# Fitting an antibody to a WGR domain-containing protein

A methionine at the very start of the target's chain lies beside a patch of beta strands, touched by side chains from two antibody loops. The target is a WGR domain-containing protein from Herbaspirillum, and the binder is an antibody Fv. All structures and binding effects here are computed rather than measured, and may be mistaken.

Target: MKKIEFNGYLIVYLTDNLFGRWRGSFAVLKNRAEVSRGSLPLQARSAEDAESELLAAAKRCMAHPLAA

Starting design: VH: EVQLLESGGGLVQPGGSLRLSCAASGFTSSTDTMSWVRQAPGKGLEWVSSILFFLGYIYYADSVKGRFTISRDNSKNTLYLQMNSLRAEDTAVYYCAREREDFDDENNFSVVWGQGTTVTVSS VL: QAVLTQPASLSASPGASASLTCTLRSGINVGSYYIYWYQQKPGSPPQYLLRYKSDSNKQQGSGVPSRFSGSKDASANAGILLISGLQSEDEADYYCMIIHNNLWVFGGGTKLTVL

Computed backbone of the complex, before any changes:
């Protein structure tokens, strides 16, 4: 698992390639508390692009946390 | 301090099945990764499988895919390895290991190993 | 080619230093990985020593003496475990490990003899 700080949040994330398709999961934390989480298939064709795509999705959850 | 105790090893014929258990004493954290690592007699360490608790991902070594299943019983604080279609090359001591991360403090990282349980696959 | 290569054996004198190498195969850059190190004595499970990615990103296992340290040799594409002030209890097998494509990959191990 990898982590990155962004705008006072901590994003913990992982990507992998399952049967030739990229997928990823993340959790967004603030003050040691989880504020959002997501898992999604990725359209990327490389590990680097997969991480960029996943982090973009995580950052969208920070700007607009899911109501639930 | 957390201790890990493996059980369920034994002698089994090729094609047979065994289920290994790894009981953890103490508190389990959502930041844990638990793994099975084996060591054939006189050989080095070989990773078998891991479960990453925080994100729920499971991984297997190619040598065991489709035959072994890692699982966890949250209520019993116990990790399992279901081993099917056993082969002579699966003969080893099987160790359970726990990694614990602290995402806010990289110095707060630990790895704990169990004592191992022996699996012998022989006619 | 194996992902990680370790020399099978190494000998050193008490009080000297030992430098144990863990070489990554070509196509994998040592700079991108934590290198994990484990010690195993006969009849015992492995014990975690330390992990090293860089001088600003490293961690020593609880109770592991400071004479154990990690580093990297980028020109050799290798992780290094340095053991200074060797003691007889340091005689053991030493394994390196990386997480590569989310899988644990161990080296073959080095048997350190202290003579």
């Amino acid at each position: 698992m990898k982590k990155i700080e962004f705008n006072g949040y901590l994003i913990v994330y992982l990507t992998d390639n399952l049967f030739g398709r990229w997928r990823g999961s993340f959790a967004v934390l603030k003050n040691r508390a989880e504020v959002s989480r997501g898992s999604l298939p990725l359209q990327a064709r490389s590990a680097e692009d997969a991480e960029s795509e996943l982090l973009a999705a995580a950052k969208r959850c920070m700007a607009h946390p899911l109501a639930a | 301090e957390v201790q890990l105790l493996e059980s369920g090893g034994g002698l089994v014929q090729p094609g047979g099945s065994l289920r290994l258990s790894c009981a953890a004493s103490g508190f389990t954290s959502s930041t844990d990764t638990m793994s099975w690592v084996r060591q054939a007699p006189g050989k080095g360490l070989e990773w078998v499988s891991s479960i990453l608790f925080f994100l729920g991902y499971i991984y297997y070594a190619d040598s065991v895919k489709g035959r072994f299943t890692i699982s966890r019983d949250n209520s019993k604080n116990t990790l399992y390895l279901q081993m099917n279609s056993l082969r002579a090359e699966d003969t080893a001591v099987y160790y359970c290991a726990r990694e614990r991360e602290d995402f806010d403090d990289e110095n707060n990282f630990s790895v704990v190993w169990g004592q191992g349980t022996t699996v012998t696959v022989s006619s | 080619q194996a992902v990680l290569t370790q020399p099978a054996s190494l000998s050193a004198s008490p009080g000297a230093s030992a430098s144990l190498t863990c070489t990554l195969r070509s196509g994998i850059n040592v700079g991108s990985y934590y290198i994990y190190w484990y010690q195993q004595k006969p009849g015992s499970p492995p014990q975690y020593l330390l992990r090293y990615k860089s001088d600003s990103n490293k961690q020593q296992g609880s109770g592991v003496p400071s004479r154990f340290s990690g580093s990297k040799d980028a020109s050799a594409n290798a992780g290094i475990l340095l053991i200074s002030g060797l003691q007889s209890e340091d005689e053991a097998d030493y394994y390196c490990m990386i997480i590569h494509n989310n899988l644990w990959v161990f080296g073959g191990g080095t048997k350190l003899t202290v003579l």

Numbering runs sequentially along each chain. Each step mutates the incumbent, the best design so far.

## Step 1

Q: Heavy-chain Y57, in CDR-H2, touches target L14 and hydrogen-bonds to target S25. Light-chain N102, in CDR-L3, touches the same leucine and hydrogen-bonds to the target's T15 backbone. What do Y57→L and N102→D together do to affinity?

A: They sharply reduce predicted affinity, so the incumbent stays. The variant cannot be placed reliably, and neither mutation can be blamed alone.

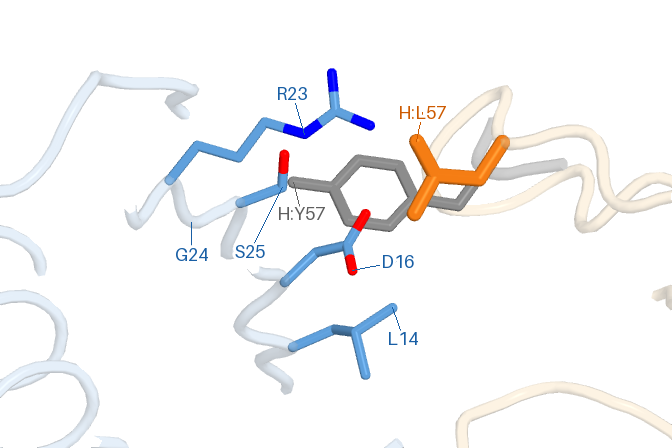
Heavy-chain Y57→L is shown with the old side chain gray, the new one orange, and target L14, D16, R23 and S25 blue. Here and below, any dashes link polar atoms that lie close in one sampled model; only those that persist from model to model count as bonds in the text.

## Step 2

Q: Heavy-chain D104, in CDR-H3, rests against target R32 in a salt bridge. Could D104→T boost binding?

A: No, predicted binding falls, and D104 stays. The pose is uncertain, but neutral threonine cannot form the salt bridge, which may explain the loss.

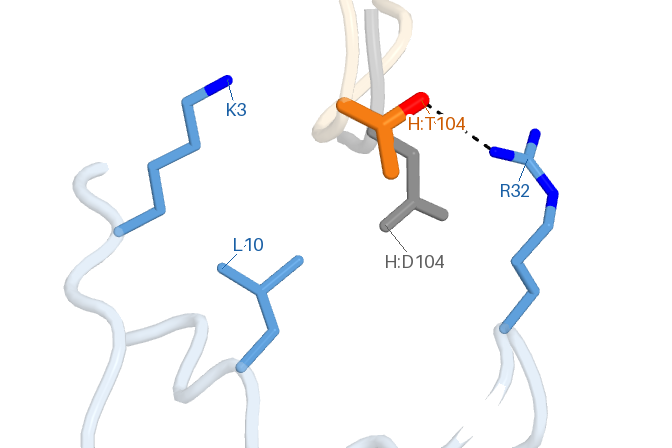
Heavy-chain D104→T is shown with target K3, L10 and R32.

## Step 3

Q: Heavy-chain Y59, in CDR-H2, hydrogen-bonds to target D16. Would Y59→H hurt binding?

A: Yes, it is predicted to hurt badly, and is dropped. No dependable pose emerges, though the shorter histidine may fail to reach the aspartate.

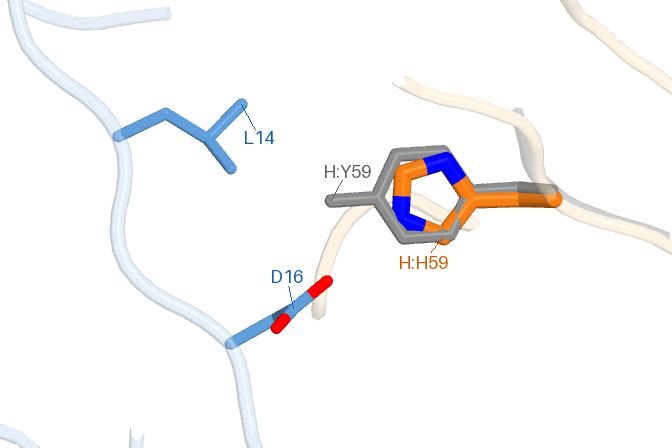
Heavy-chain Y59→H is laid onto the earlier design's pose beside target L14 and D16.

## Step 4

Q: Heavy-chain Y57 lies against target L14 and S25, hydrogen-bonding to the serine. What does Y57→F do to affinity?

A: It leaves predicted affinity about level, so the incumbent stays. The ring loses its hydrogen bond but adds target D16, R23 and G24 as neighbours. Elsewhere, heavy-chain L55 gains target V12, while heavy-chain D102 loses its salt bridge to target R32. The hydroxyl seems dispensable, or the extra packing offsets its loss.

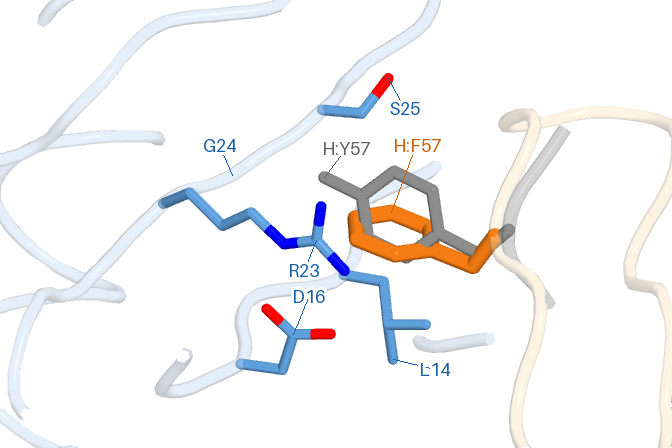
Heavy-chain Y57→F is shown with target L14, D16, R23 and S25.

## Step 5

Q: Heavy-chain L52, in CDR-H2, touches target M1, and heavy-chain E106, in CDR-H3, lies along target K3 in a salt bridge. Could L52→I with E106→D boost binding?

A: Yes, predicted binding improves, and both mutations enter the incumbent. The isoleucine still touches the methionine, and the aspartate keeps the salt bridge without the packing. These contacts do not explain the gain or show which mutation supplies it.

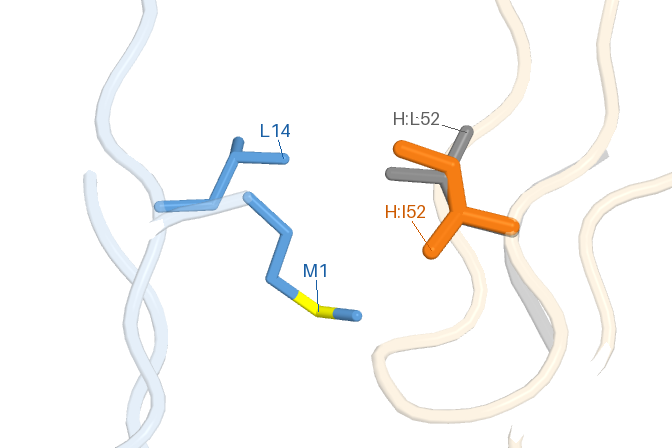
Heavy-chain L52→I is shown with target M1 and L14.

## Step 6

Q: Heavy-chain Y59 now rests on target L14 and D16, keeping its hydrogen bond. Would Y59→I hurt binding?

A: Yes, a large loss is predicted, and Y59 stays. Isoleucine only grazes the leucine and cannot hydrogen-bond to the aspartate. Other contacts rearrange, with links to target M1, S25 and R32 lost. A short, nonpolar side chain seems unable to span this gap.

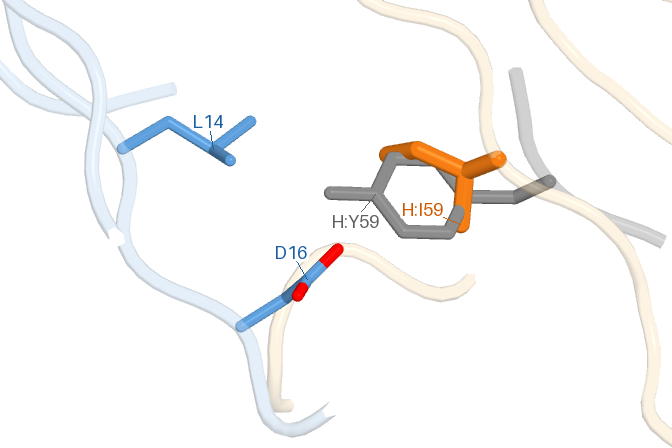
Heavy-chain Y59→I is shown with target L14 and D16.

## Step 7

Q: Heavy-chain Y59 both packs against and hydrogen-bonds to the acidic target D16. What does Y59→R do to affinity?

A: It greatly reduces predicted affinity, and is dropped. Arginine does form a salt bridge with the aspartate, but the ring's packing is gone, and heavy-chain Y57 shifts off target S25. Matching charge apparently cannot replace tyrosine's shape.

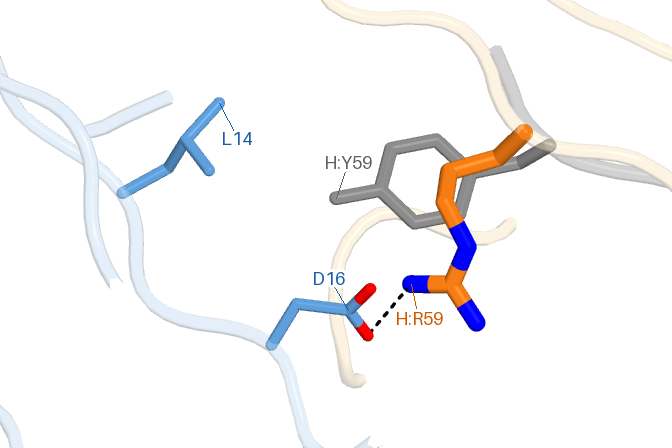
Heavy-chain Y59→R is shown with target L14 and D16.

## Step 8

Q: Light-chain N102 touches target L14 and hydrogen-bonds to the target's T15 backbone. Could N102→V boost binding?

A: No, predicted binding falls steeply, and N102 stays. The modelled pose is unreliable, but valine's side chain cannot make that hydrogen bond, a plausible cause.

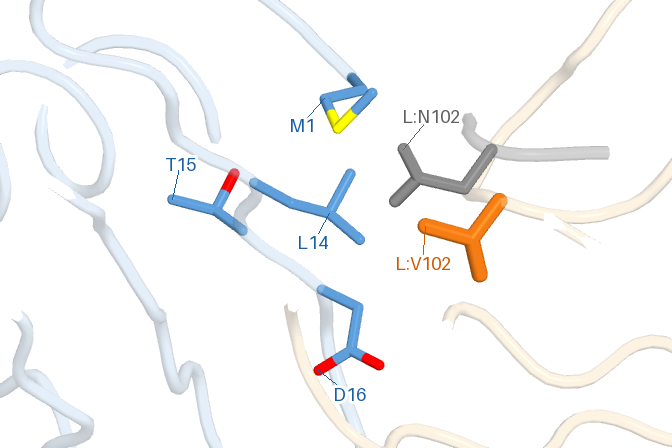
Light-chain N102→V is shown with target M1, L14, T15 and D16.

## Step 9

Q: Heavy-chain Y57 still touches target L14 and hydrogen-bonds to target S25. Would Y57→N hurt binding?

A: No, it is predicted to help, and N57 joins the incumbent. Asparagine keeps only the leucine contact, but heavy-chain L55, Y59 and F103 gain target L14, L18 and L10, respectively. Light-chain N102 lets go of target L14. A small polar residue here may give its neighbours room to settle.

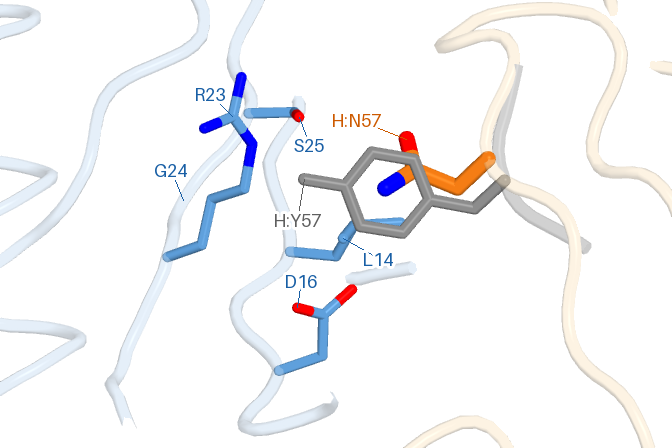
Heavy-chain Y57→N is shown with target L14, D16, R23 and S25.

## Step 10

Q: Light-chain N102 now makes only its hydrogen bond to the target's T15 backbone. What does N102→H do to affinity?

A: It reduces predicted affinity, so N102 stays. Histidine keeps the bond and adds packing against target L14 and D16, so the contacts do not explain the loss. The smaller amide may simply fit better.

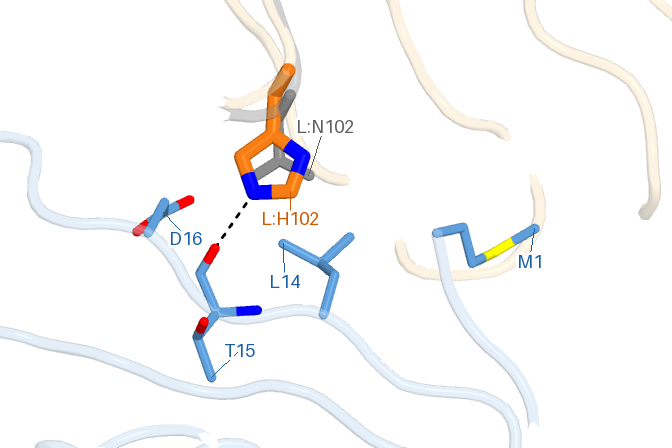
Light-chain N102→H is shown with target M1, L14, T15 and D16.

## Step 11

Q: Heavy-chain L55, in CDR-H2, sits among target M1, Y13, L14, S25 and F26. Could L55→F boost binding?

A: Yes, predicted binding rises, and F55 is carried forward. The ring keeps those neighbours and reaches target V12, A27 and R37, although heavy-chain F54 and F103 lose target L29 and L10, respectively. Phenylalanine probably fills this largely nonpolar patch more completely.

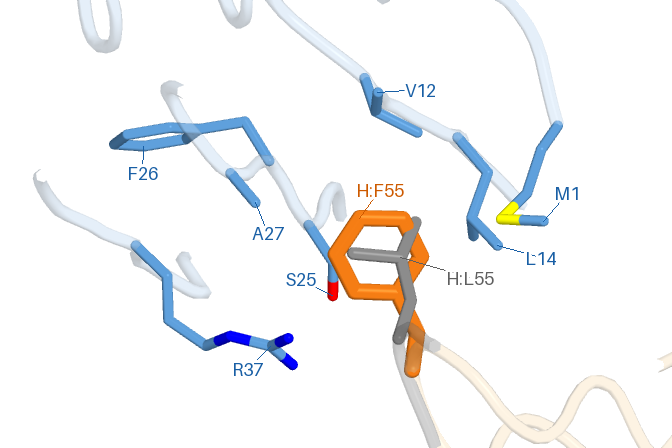
Heavy-chain L55→F is shown with target M1, V12, L14, S25, F26, A27 and R37.

## Step 12

Q: Heavy-chain F55 now covers the target's strands, including V12, Y13 and A27. Would F55→Y hurt binding?

A: Yes, it is predicted to hurt greatly, and F55 stays. Tyrosine hydrogen-bonds to the target's V12 backbone but stops packing against target V12, Y13, A27 and R37. Accommodating the hydroxyl likely displaces the ring.

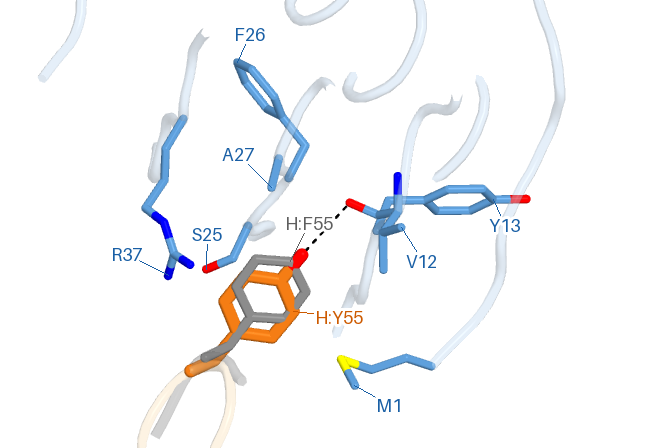
Heavy-chain F55→Y is shown with target M1, V12, Y13, S25, F26, A27 and R37.

## Step 13

Q: Heavy-chain F103, in CDR-H3, presses on target M1 and V12 and has a backbone hydrogen bond with target K3. What does F103→K do to affinity?

A: It lowers predicted affinity, and is dropped. Lysine keeps the backbone bond but trades both packing partners for target L29, while heavy-chain I52 loses target M1. A flexible, charged chain probably covers this greasy spot poorly.

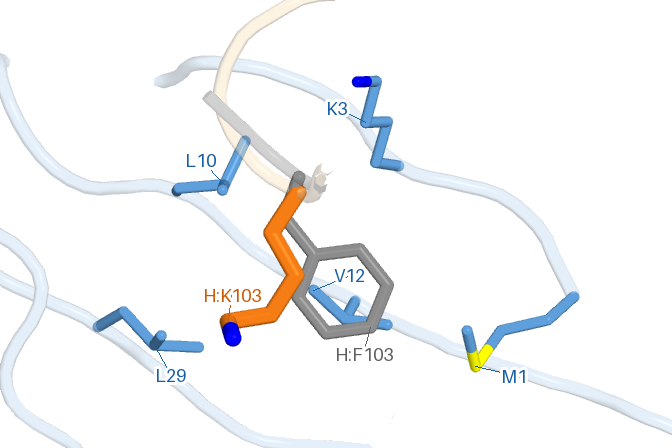
Heavy-chain F103→K is shown with target M1, K3, L10, V12 and L29.

## Step 14

Q: Heavy-chain F54, in CDR-H2, touches target M1, V12 and A27 and has a backbone hydrogen bond with target R37. Could F54→M boost binding?

A: No, predicted binding stays about level, and F54 remains. Methionine keeps all those contacts except target A27, suggesting that nonpolar bulk matters more here than a ring.

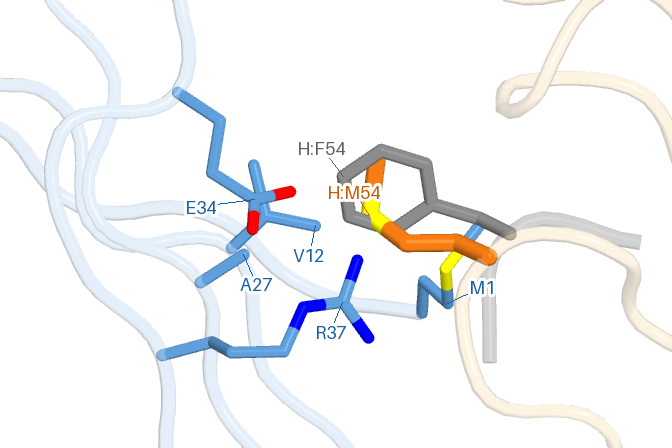
Heavy-chain F54→M is shown with target M1, V12, A27, E34 and R37.

## Step 15

Q: Heavy-chain F55 spans the patch that includes target M1, V12, L14 and F26. Would F55→I hurt binding?

A: Yes, a severe loss is predicted, and the incumbent stays. Isoleucine touches only target M1 and S25, and heavy-chain N57 loses the hydrogen bond it makes to target D16 in the incumbent. The shorter, branched side chain likely leaves the patch underfilled.

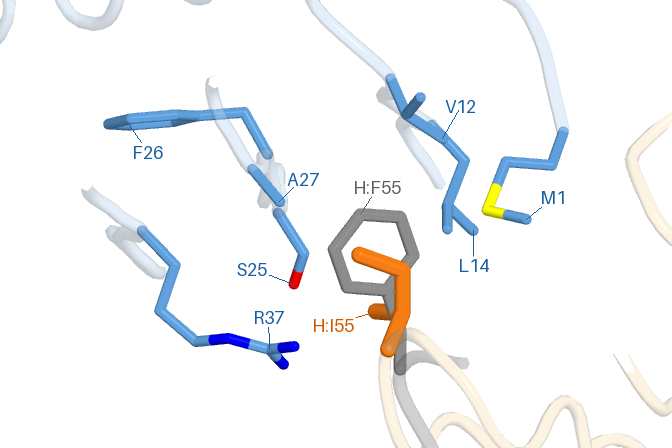
Heavy-chain F55→I is shown with target M1, V12, L14, S25, F26, A27 and R37.

## What the target wants

The best design carries heavy-chain L52→I, L55→F, Y57→N and E106→D. It is predicted to bind far better than the start, with a confidently modelled interface.

Final design: VH: EVQLLESGGGLVQPGGSLRLSCAASGFTSSTDTMSWVRQAPGKGLEWVSSIIFFFGNIYYADSVKGRFTISRDNSKNTLYLQMNSLRAEDTAVYYCAREREDFDDDNNFSVVWGQGTTVTVSS VL: QAVLTQPASLSASPGASASLTCTLRSGINVGSYYIYWYQQKPGSPPQYLLRYKSDSNKQQGSGVPSRFSGSKDASANAGILLISGLQSEDEADYYCMIIHNNLWVFGGGTKLTVL

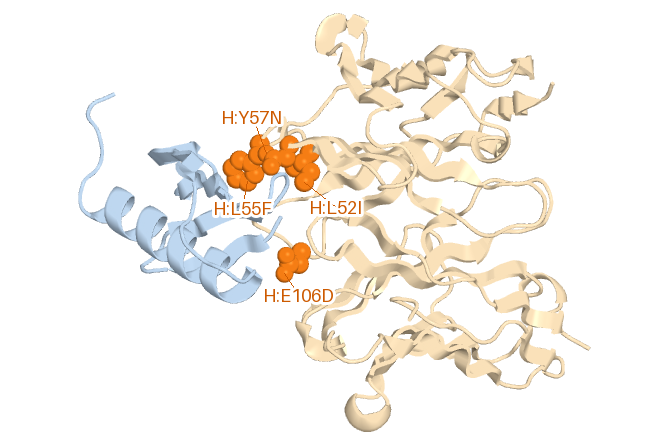
The final complex shows the target pale blue, the binder pale orange and the mutated side chains as orange spheres.

The predictions favor a nonpolar core over target M1, V12 and the adjoining strands. In the heavy chain, that means phenylalanine at 55, phenylalanine over lysine at 103, and phenylalanine or methionine at 54.

Around this core, they favor well-fitted polar groups: heavy-chain N57 and Y59 at target D16, and light-chain N102 at the target's T15 backbone. Acidic heavy-chain D102 and D104 pair with target R32, and heavy-chain D106 with target K3, though D106 is tested only alongside heavy-chain I52.

They argue against tyrosine or isoleucine at heavy-chain 55, threonine at heavy-chain 104, and every tested replacement of heavy-chain Y59 or light-chain N102. Here, a new hydrogen bond or salt bridge appears to be a poor trade for a well-seated ring.